Researcher: A phenylalanine near the target's N-terminus sits at the centre of this site, with a strand running on from it and a helix alongside. The target is a STAS domain-containing protein from Acidihalobacter, possibly just one domain of it, and the binder is a nanobody.

Target sequence: MSAFLVRRDADGILHLQGELVARDLPGFLECLAAELQADVMGNITLDLAELDLLDATAVIGLLERLRGLADSGRTVVVRHAPQNLAHSLYRVGALSHPGLQLVEPREEEPYG

Starting nanobody: EVQLVESGGGLVQAGGSLRLSCVASGITLGDSSMAWYRQPPGNERDWVATISETAPVLADSVKGRFTVSRDNAKNTLYLQMNSLEPEDTATYYCWDARNKIWGQGTLVTVSS

Structure prediction before any mutation:
Amino acid sequence: MSAFLVRRDADGILHLQGELVARDLPGFLECLAAELQADVMGNITLDLAELDLLDATAVIGLLERLRGLADSGRTVVVRHAPQNLAHSLYRVGALSHPGLQLVEPREEEPYG
Amino acid sequence: EVQLVESGGGLVQAGGSLRLSCVASGITLGDSSMAWYRQPPGNERDWVATISETAPVLADSVKGRFTVSRDNAKNTLYLQMNSLEPEDTATYYCWDARNKIWGQGTLVTVSS
């Protein structure tokens, strides 16, 4: 049974945590949206150090939410993105958007 | 040993109320981020609510009907469920993000 958490710390950074599969995505995104409504209309800083996306649908769903936030005029800074998310953002050109930035994405384990 | 034990489930008629408890042992919950999930019979588990350092957040399907609170003196997380509907029938689980543990669940059955 997988679980997720969206936690805002004292500095206003949103920590995204959990091991997500596709079926967790609607609830996870709903939880994220509720935290974003906490009256901070400026930059959004997300820390993904403890978030693992376990299937492609979860990756795509989060990617589309991040693009949507950037398209709405917010600056979205994503720290410590797992490699599958970082790679997907790169491949679809999402990082060309000035409102979406990756900071220190997690390193990928080498493949043989 | 660290355990979460849910209680307070049972059979209730539509429109009724129940309060679920999640008691932790072997840890002090304090400011730990915690969540309630539910799994309807024969269906996938759904996120219900999260409590963290900030105000609790709830899923849209239960907003206005459910509330989340904690009592640190009793090391207990609560889910107050009002205006219950048959669609709320599920096994309810609490989850602790820090230790990544689940309770065993408590069954709530809402009859029409």

How do they meet?

Modeller: All the structures and binding outcomes here come from computation rather than measurement. Numbering is sequential along each chain, not an antibody scheme. The binder's framework does much of the work: Tyr37 hydrogen-bonds to the backbone of target Phe4, Trp47 lies against that residue and the helix, and Arg45 and Trp102 hold target Met1. Each step mutates the binder's parent sequence, the best so far.

Researcher: Take Thr50Glu/Ala55Tyr, in CDR2. Thr50 grazes target Leu5 and Cys31, and Ala55 has no stable contact. Is the variant worse at binding than the parent sequence?

Modeller: Yes, it is predicted to be far worse, with no reliable placement on the target. A charge beside those nonpolar residues may be costly, but the mutations cannot be separated.

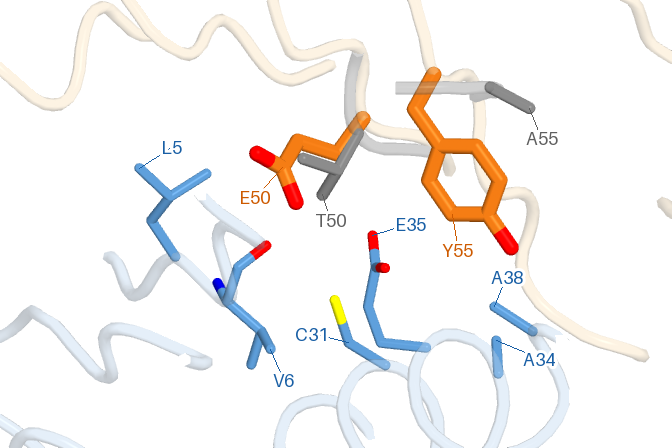
Thr50Glu/Ala55Tyr overlaid on the parent's pose near target Leu5, Cys31 and Glu35, with old side chains gray, new ones orange and target residues blue. Only one of the repeated predictions is pictured each time, with dashes for its possible hydrogen bonds; only those that persist from model to model count as bonds in the text.

Researcher: In CDR1, Ser33 rests on target Leu5. Should I expect Ser33Leu/Ala55Arg to boost binding?

Modeller: No, expect a steep decline. No convincing complex emerges, so contacts cannot tell us which mutation is responsible.

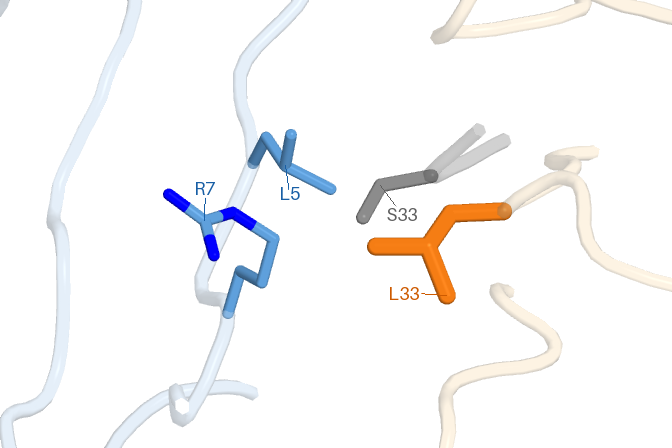
Ser33Leu with target Leu5 and Arg7.

Researcher: Trp95 in CDR3 covers target Ala3, Phe4 and Leu5. Would switching to Trp95Phe improve our hit?

Modeller: No, a setback is predicted. Phe95 keeps only Ala3. Binder Thr54 gains target Glu35, but Tyr93 loses target Met1 and Trp102 loses its hydrogen bond there. The smaller ring probably cannot span this stretch.

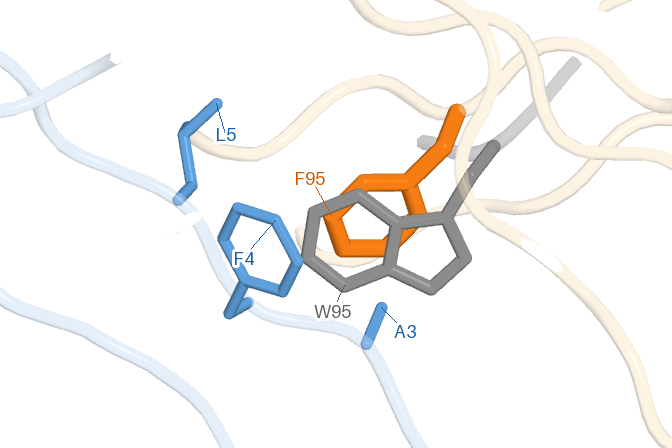
Trp95Phe with target Ala3, Phe4 and Leu5.

Researcher: Thr50Ile/Ala55Pro replaces the lightly touching threonine and the free alanine. Does it bind worse?

Modeller: Yes, much worse in the prediction, and its position is uncertain. Isoleucine may crowd the interface, or proline may distort the loop.

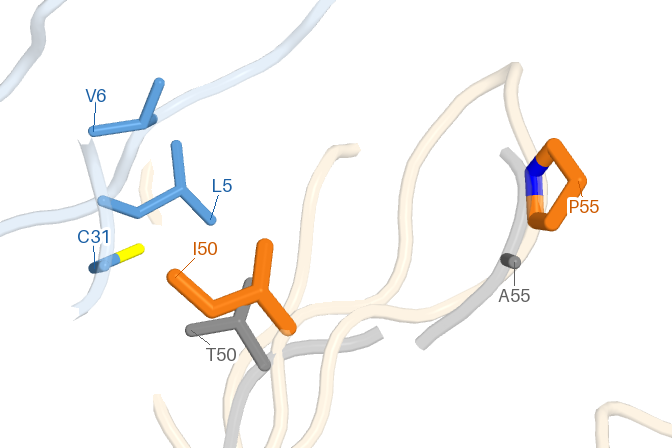
Thr50Ile/Ala55Pro with target Leu5, Val6 and Cys31.

Researcher: Should I expect a boost from Trp95Arg, again replacing the ring over target Ala3 to Leu5?

Modeller: No, expect a decline, with no dependable pose. Together with the phenylalanine result, this suggests the patch needs a broad, largely nonpolar face.

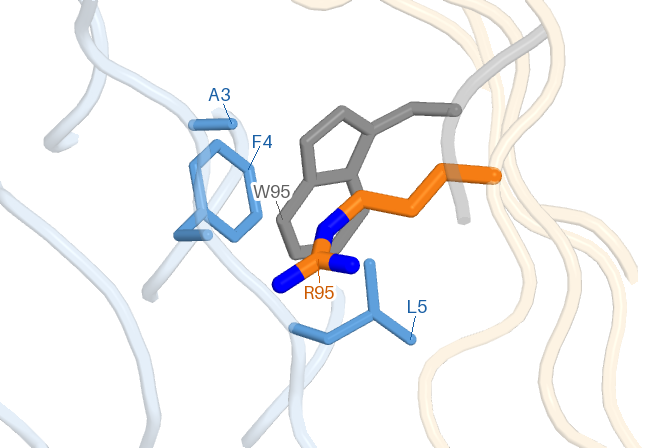
Trp95Arg with target Ala3, Phe4 and Leu5.

Researcher: Val57 in CDR2 leans on target Ala34. Would Val57Thr be an improvement?

Modeller: No, it is a predicted setback. Thr57 lies against target Glu35 instead, and Thr50 settles onto target Leu5, while Arg45 lets go of target Ser2. Threonine has valine's shape, so its hydroxyl probably suits this spot less than a methyl does.

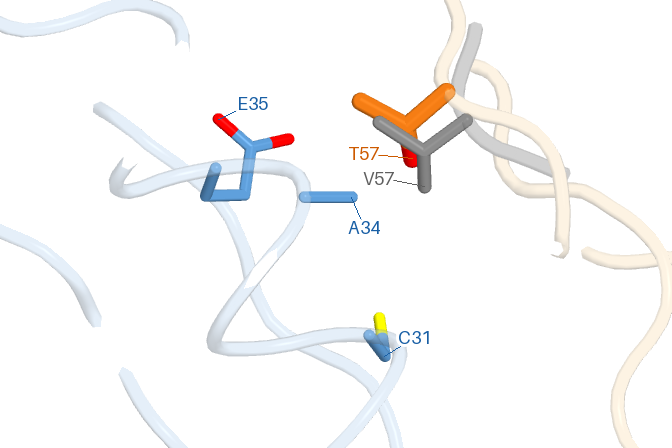
Val57Thr with target Cys31, Ala34 and Glu35.

Researcher: Ser33Lys/Thr50Ile changes two residues next to target Leu5. Is it worse than the parent sequence?

Modeller: Yes, far worse by prediction, without a credible binding mode. Lysine might be repelled by target Arg7, though Ile50 is also a suspect.

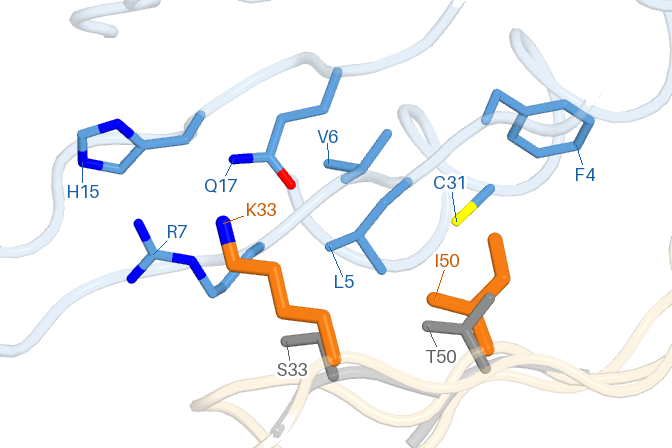
Ser33Lys/Thr50Ile overlaid on the parent's pose near target Leu5, Arg7 and Cys31.

Researcher: Should I expect Ala55Phe alone to boost binding, given that the alanine makes no lasting contact?

Modeller: Yes, a boost is predicted, and this becomes the parent sequence. Phe55 lies across target Ala34, Glu35 and Ala38, and Arg45 adds a backbone hydrogen bond to target Arg23. The ring probably covers helix surface that alanine cannot reach.

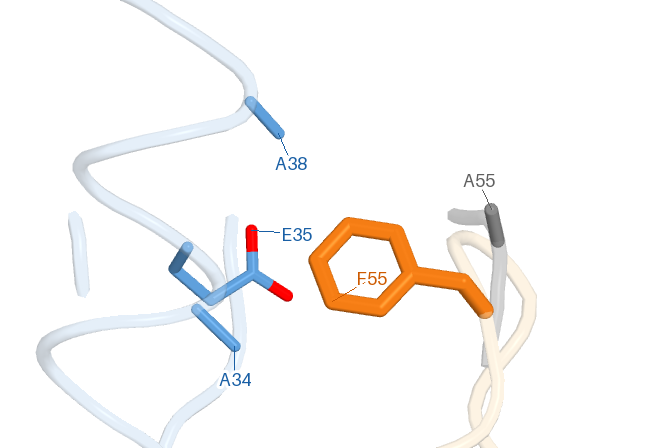
Ala55Phe with target Ala34, Glu35 and Ala38.

Researcher: Leu58 in CDR2 only brushes target Glu30, as Ala97 in CDR3 now does target Leu5. Would Leu58Tyr/Ala97Gly improve our hit?

Modeller: Yes, an improvement is predicted, and both mutations carry forward. Their own contacts stay marginal. Lys63 gains a salt bridge with target Glu30 and Tyr37 reaches target Met1, while Phe55 loses target Ala38 and Arg45 its bond to the backbone of target Ser2. The binder may sit a little differently, but neither mutation can be credited alone.

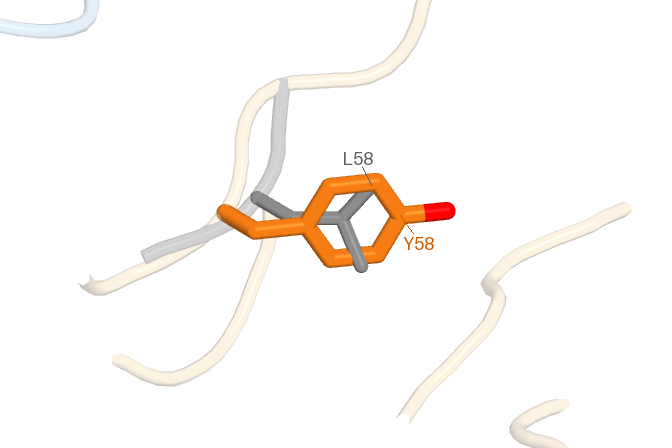
Leu58Tyr, with no target residue close enough to be drawn.

Researcher: Phe55 now touches target Ala34 and Glu35, and Val57 touches target Glu30 and Cys31. Is Phe55Asp/Val57Leu worse?

Modeller: Yes, predicted binding falls sharply, and no trustworthy pose remains. Aspartate removes the ring and brings negative charge toward an acidic helix, a plausible cause, though leucine may contribute.

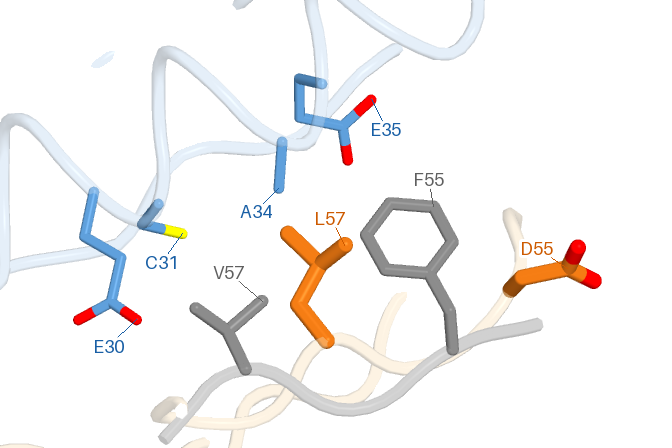
Phe55Asp/Val57Leu with target Glu30, Cys31, Ala34 and Glu35.

Researcher: Thr50 and Val57 both border target Cys31. Should I expect a boost from Thr50Ile/Val57Pro?

Modeller: No, expect a large decline, with the complex unresolved. Every variant carrying Ile50 has fared badly, which hints at limited room, but it always comes with another mutation.

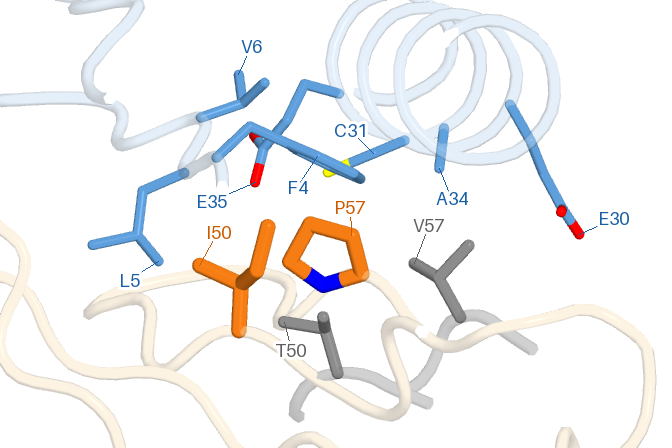
Thr50Ile/Val57Pro with target Leu5, Glu30, Cys31 and Ala34.

Researcher: Would Ser33Ile, at the serine resting on target Leu5, improve our hit?

Modeller: No, it is predicted to be a lateral change, so serine stays. Ile33 touches target Leu5 and Arg7, while Tyr37 loses target Met1. There is apparently room here, but nonpolar bulk alone brings no clear gain.

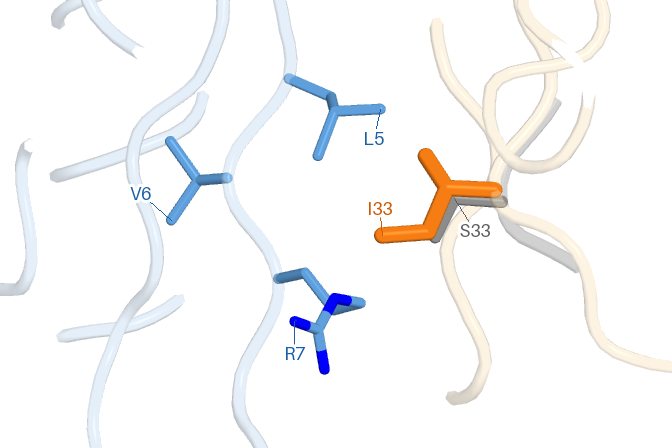
Ser33Ile with target Leu5, Val6 and Arg7.

Researcher: Phe55Ile/Val57Ile changes both residues lying along the target's helix. Is it worse?

Modeller: Yes, it is predicted to be worse. Ile57 adds target Ala34 to valine's contacts, but Ile55 keeps only Ala34, and Tyr37 leaves target Met1. A branched chain may lack the ring's reach toward target Glu35.

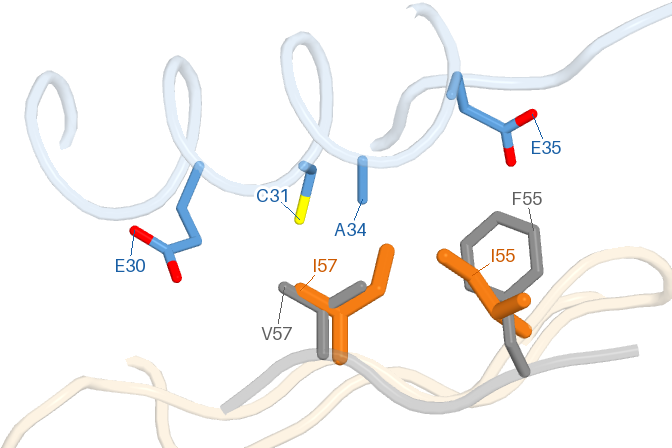
Phe55Ile/Val57Ile with target Glu30, Cys31, Ala34 and Glu35.

Researcher: Ser52 in CDR2 skims target Glu35, which Phe55 covers. Should I expect a boost from Ser52Asp/Phe55Met?

Modeller: No, expect a marked decline. Asp52 sits close to the like charge of target Glu35, Met55 finds no stable contact, and Tyr37 again loses target Met1. Repulsion and lost packing probably add up.

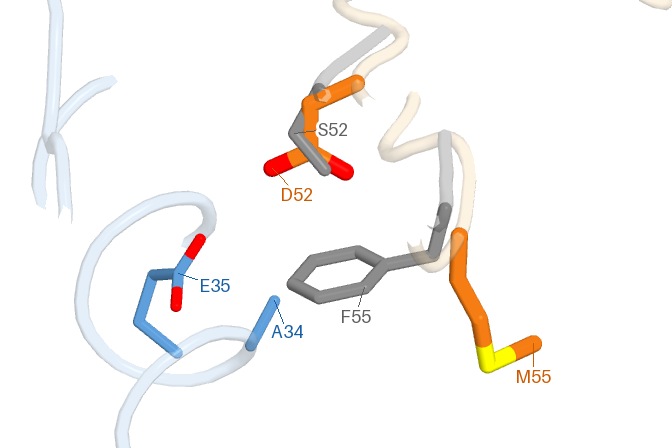
Ser52Asp/Phe55Met with target Ala34 and Glu35.

Researcher: Gly97 just grazes target Leu5. Would Gly97Met improve our hit?

Modeller: No, a major setback is predicted, with no reliable pose. Alanine and glycine are both accommodated, so a long side chain probably has too little room.

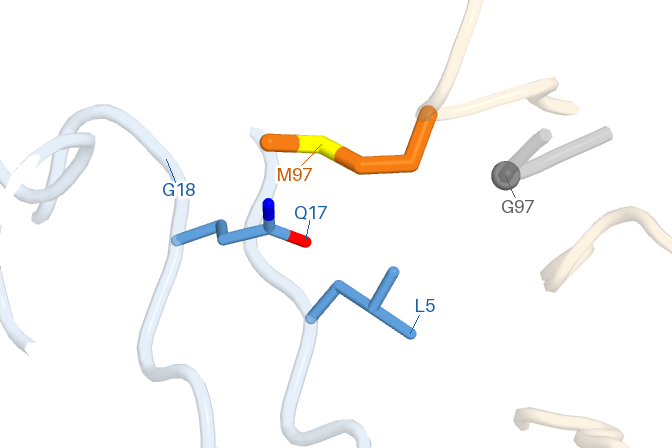
Gly97Met with target Leu5, Gln17 and Gly18.

Researcher: Is Ser52Leu/Val57Asn worse? It replaces the serine near target Glu35 and the valine on target Glu30 and Cys31.

Modeller: Yes, much worse in the prediction, and the binder cannot be placed with confidence. Asparagine may share threonine's polarity problem at 57, or leucine may crowd position 52.

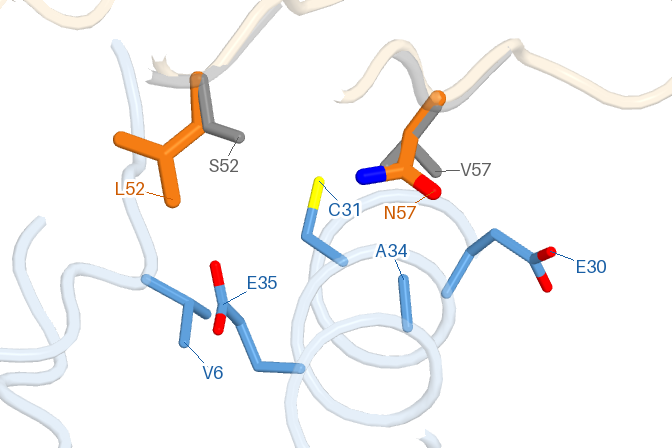
Ser52Leu/Val57Asn overlaid on the parent's pose near target Glu30, Cys31 and Glu35.

Researcher: In CDR1, Ser32 has no regular partner and Ser33 touches target Leu5. Should I expect a boost from Ser32His/Ser33Tyr?

Modeller: Yes, a boost is predicted, giving a new parent sequence. Tyr33 lies on target Leu5 and Arg7 and hydrogen-bonds to target Glu35 and the backbone of target Arg8, linking strand and helix. Those bonds, which isoleucine cannot make, are a likely reason. His32 stays free, though an indirect effect is possible.

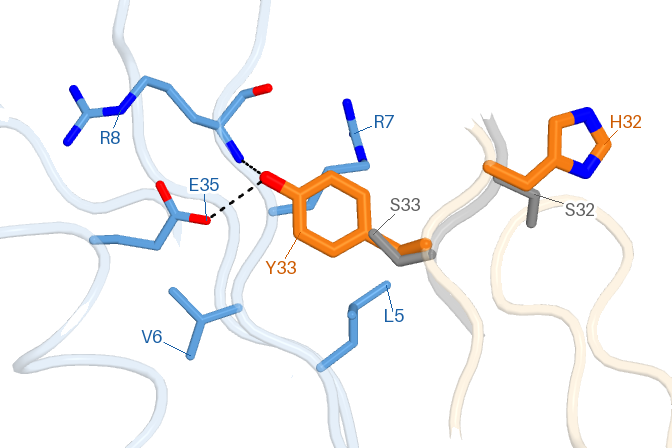
Ser32His/Ser33Tyr with target Leu5, Arg7, Arg8 and Glu35.

Researcher: Thr50 lightly touches target Leu5 and Cys31, and Tyr58 target Glu30. Would Thr50Ser/Tyr58Gln improve our hit?

Modeller: No, a large setback is predicted. Ser50 brushes only Cys31, and Gln58 remains marginal. Tyr33 loses its hydrogen bonds and Val57 leaves target Glu30, despite new contacts from Tyr33, Trp95 and Lys100 to target Val6, Phe4 and Gln17, respectively. One or both replaced residues may help position their neighbours.

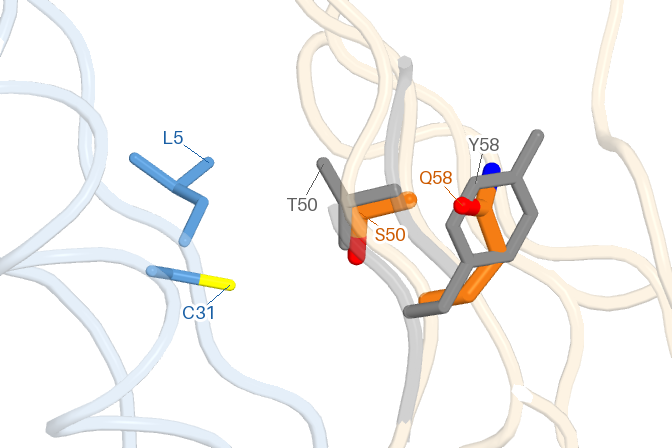
Thr50Ser/Tyr58Gln with target Leu5 and Cys31.

Researcher: Tyr33Phe/Tyr58Trp alters the tyrosine bonded to target Arg8 and Glu35 and the one skimming target Glu30. Is it worse?

Modeller: Yes, it is predicted to be far worse. Phe33 rests on target Leu5 and Val6 without those bonds, while Trp58 still hardly touches the target. The missing hydroxyl is the likely cause, although tryptophan's part is not isolated.

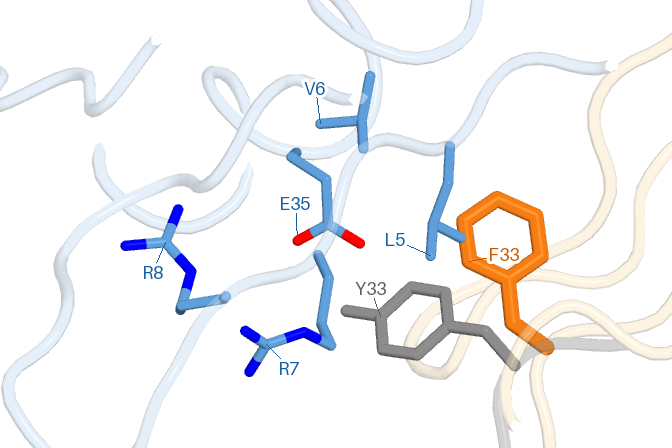
Tyr33Phe with target Leu5, Val6, Arg7, Arg8 and Glu35.

Researcher: Which design comes out best overall?

Modeller: The one carrying Ser32His/Ser33Tyr/Ala55Phe/Leu58Tyr/Ala97Gly. It is predicted to bind far better than the start, with a confidently modelled interface.

Its sequence: EVQLVESGGGLVQAGGSLRLSCVASGITLGDHYMAWYRQPPGNERDWVATISETFPVYADSVKGRFTVSRDNAKNTLYLQMNSLEPEDTATYYCWDGRNKIWGQGTLVTVSS

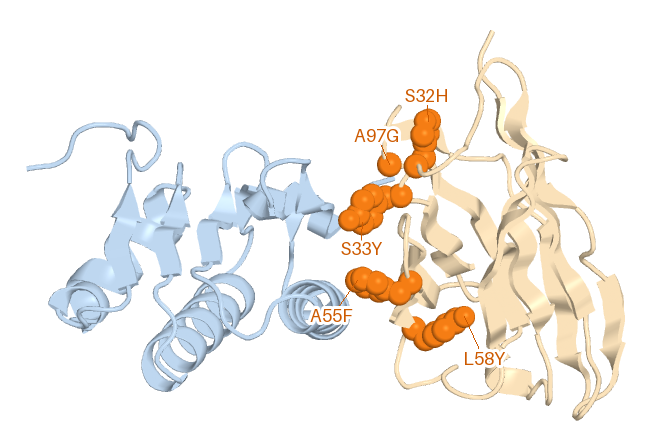
The whole final complex, with the target pale blue, the binder pale orange and side chains that differ from the start as orange spheres.

Researcher: What does this target want from a binder?

Modeller: The predictions favor aromatic cover over the target's N-terminal stretch, from Tyr37, Trp47, Trp102 and Trp95, where neither phenylalanine nor arginine substitutes well. They favor tyrosine at 33, for packing plus hydrogen bonds, and phenylalanine at 55 with a compact nonpolar valine at 57 against the helix. Around the edge, Glu44 and Asp46 pair with target Arg23, Lys63 with target Glu30, and Lys100 with target Glu50.

They also favor keeping position 97 small and, less certainly because the evidence comes from paired mutations, keeping Thr50 and Tyr58. They argue against polar residues at 57 and against acidic ones at 52 or 55, facing the target's Glu35.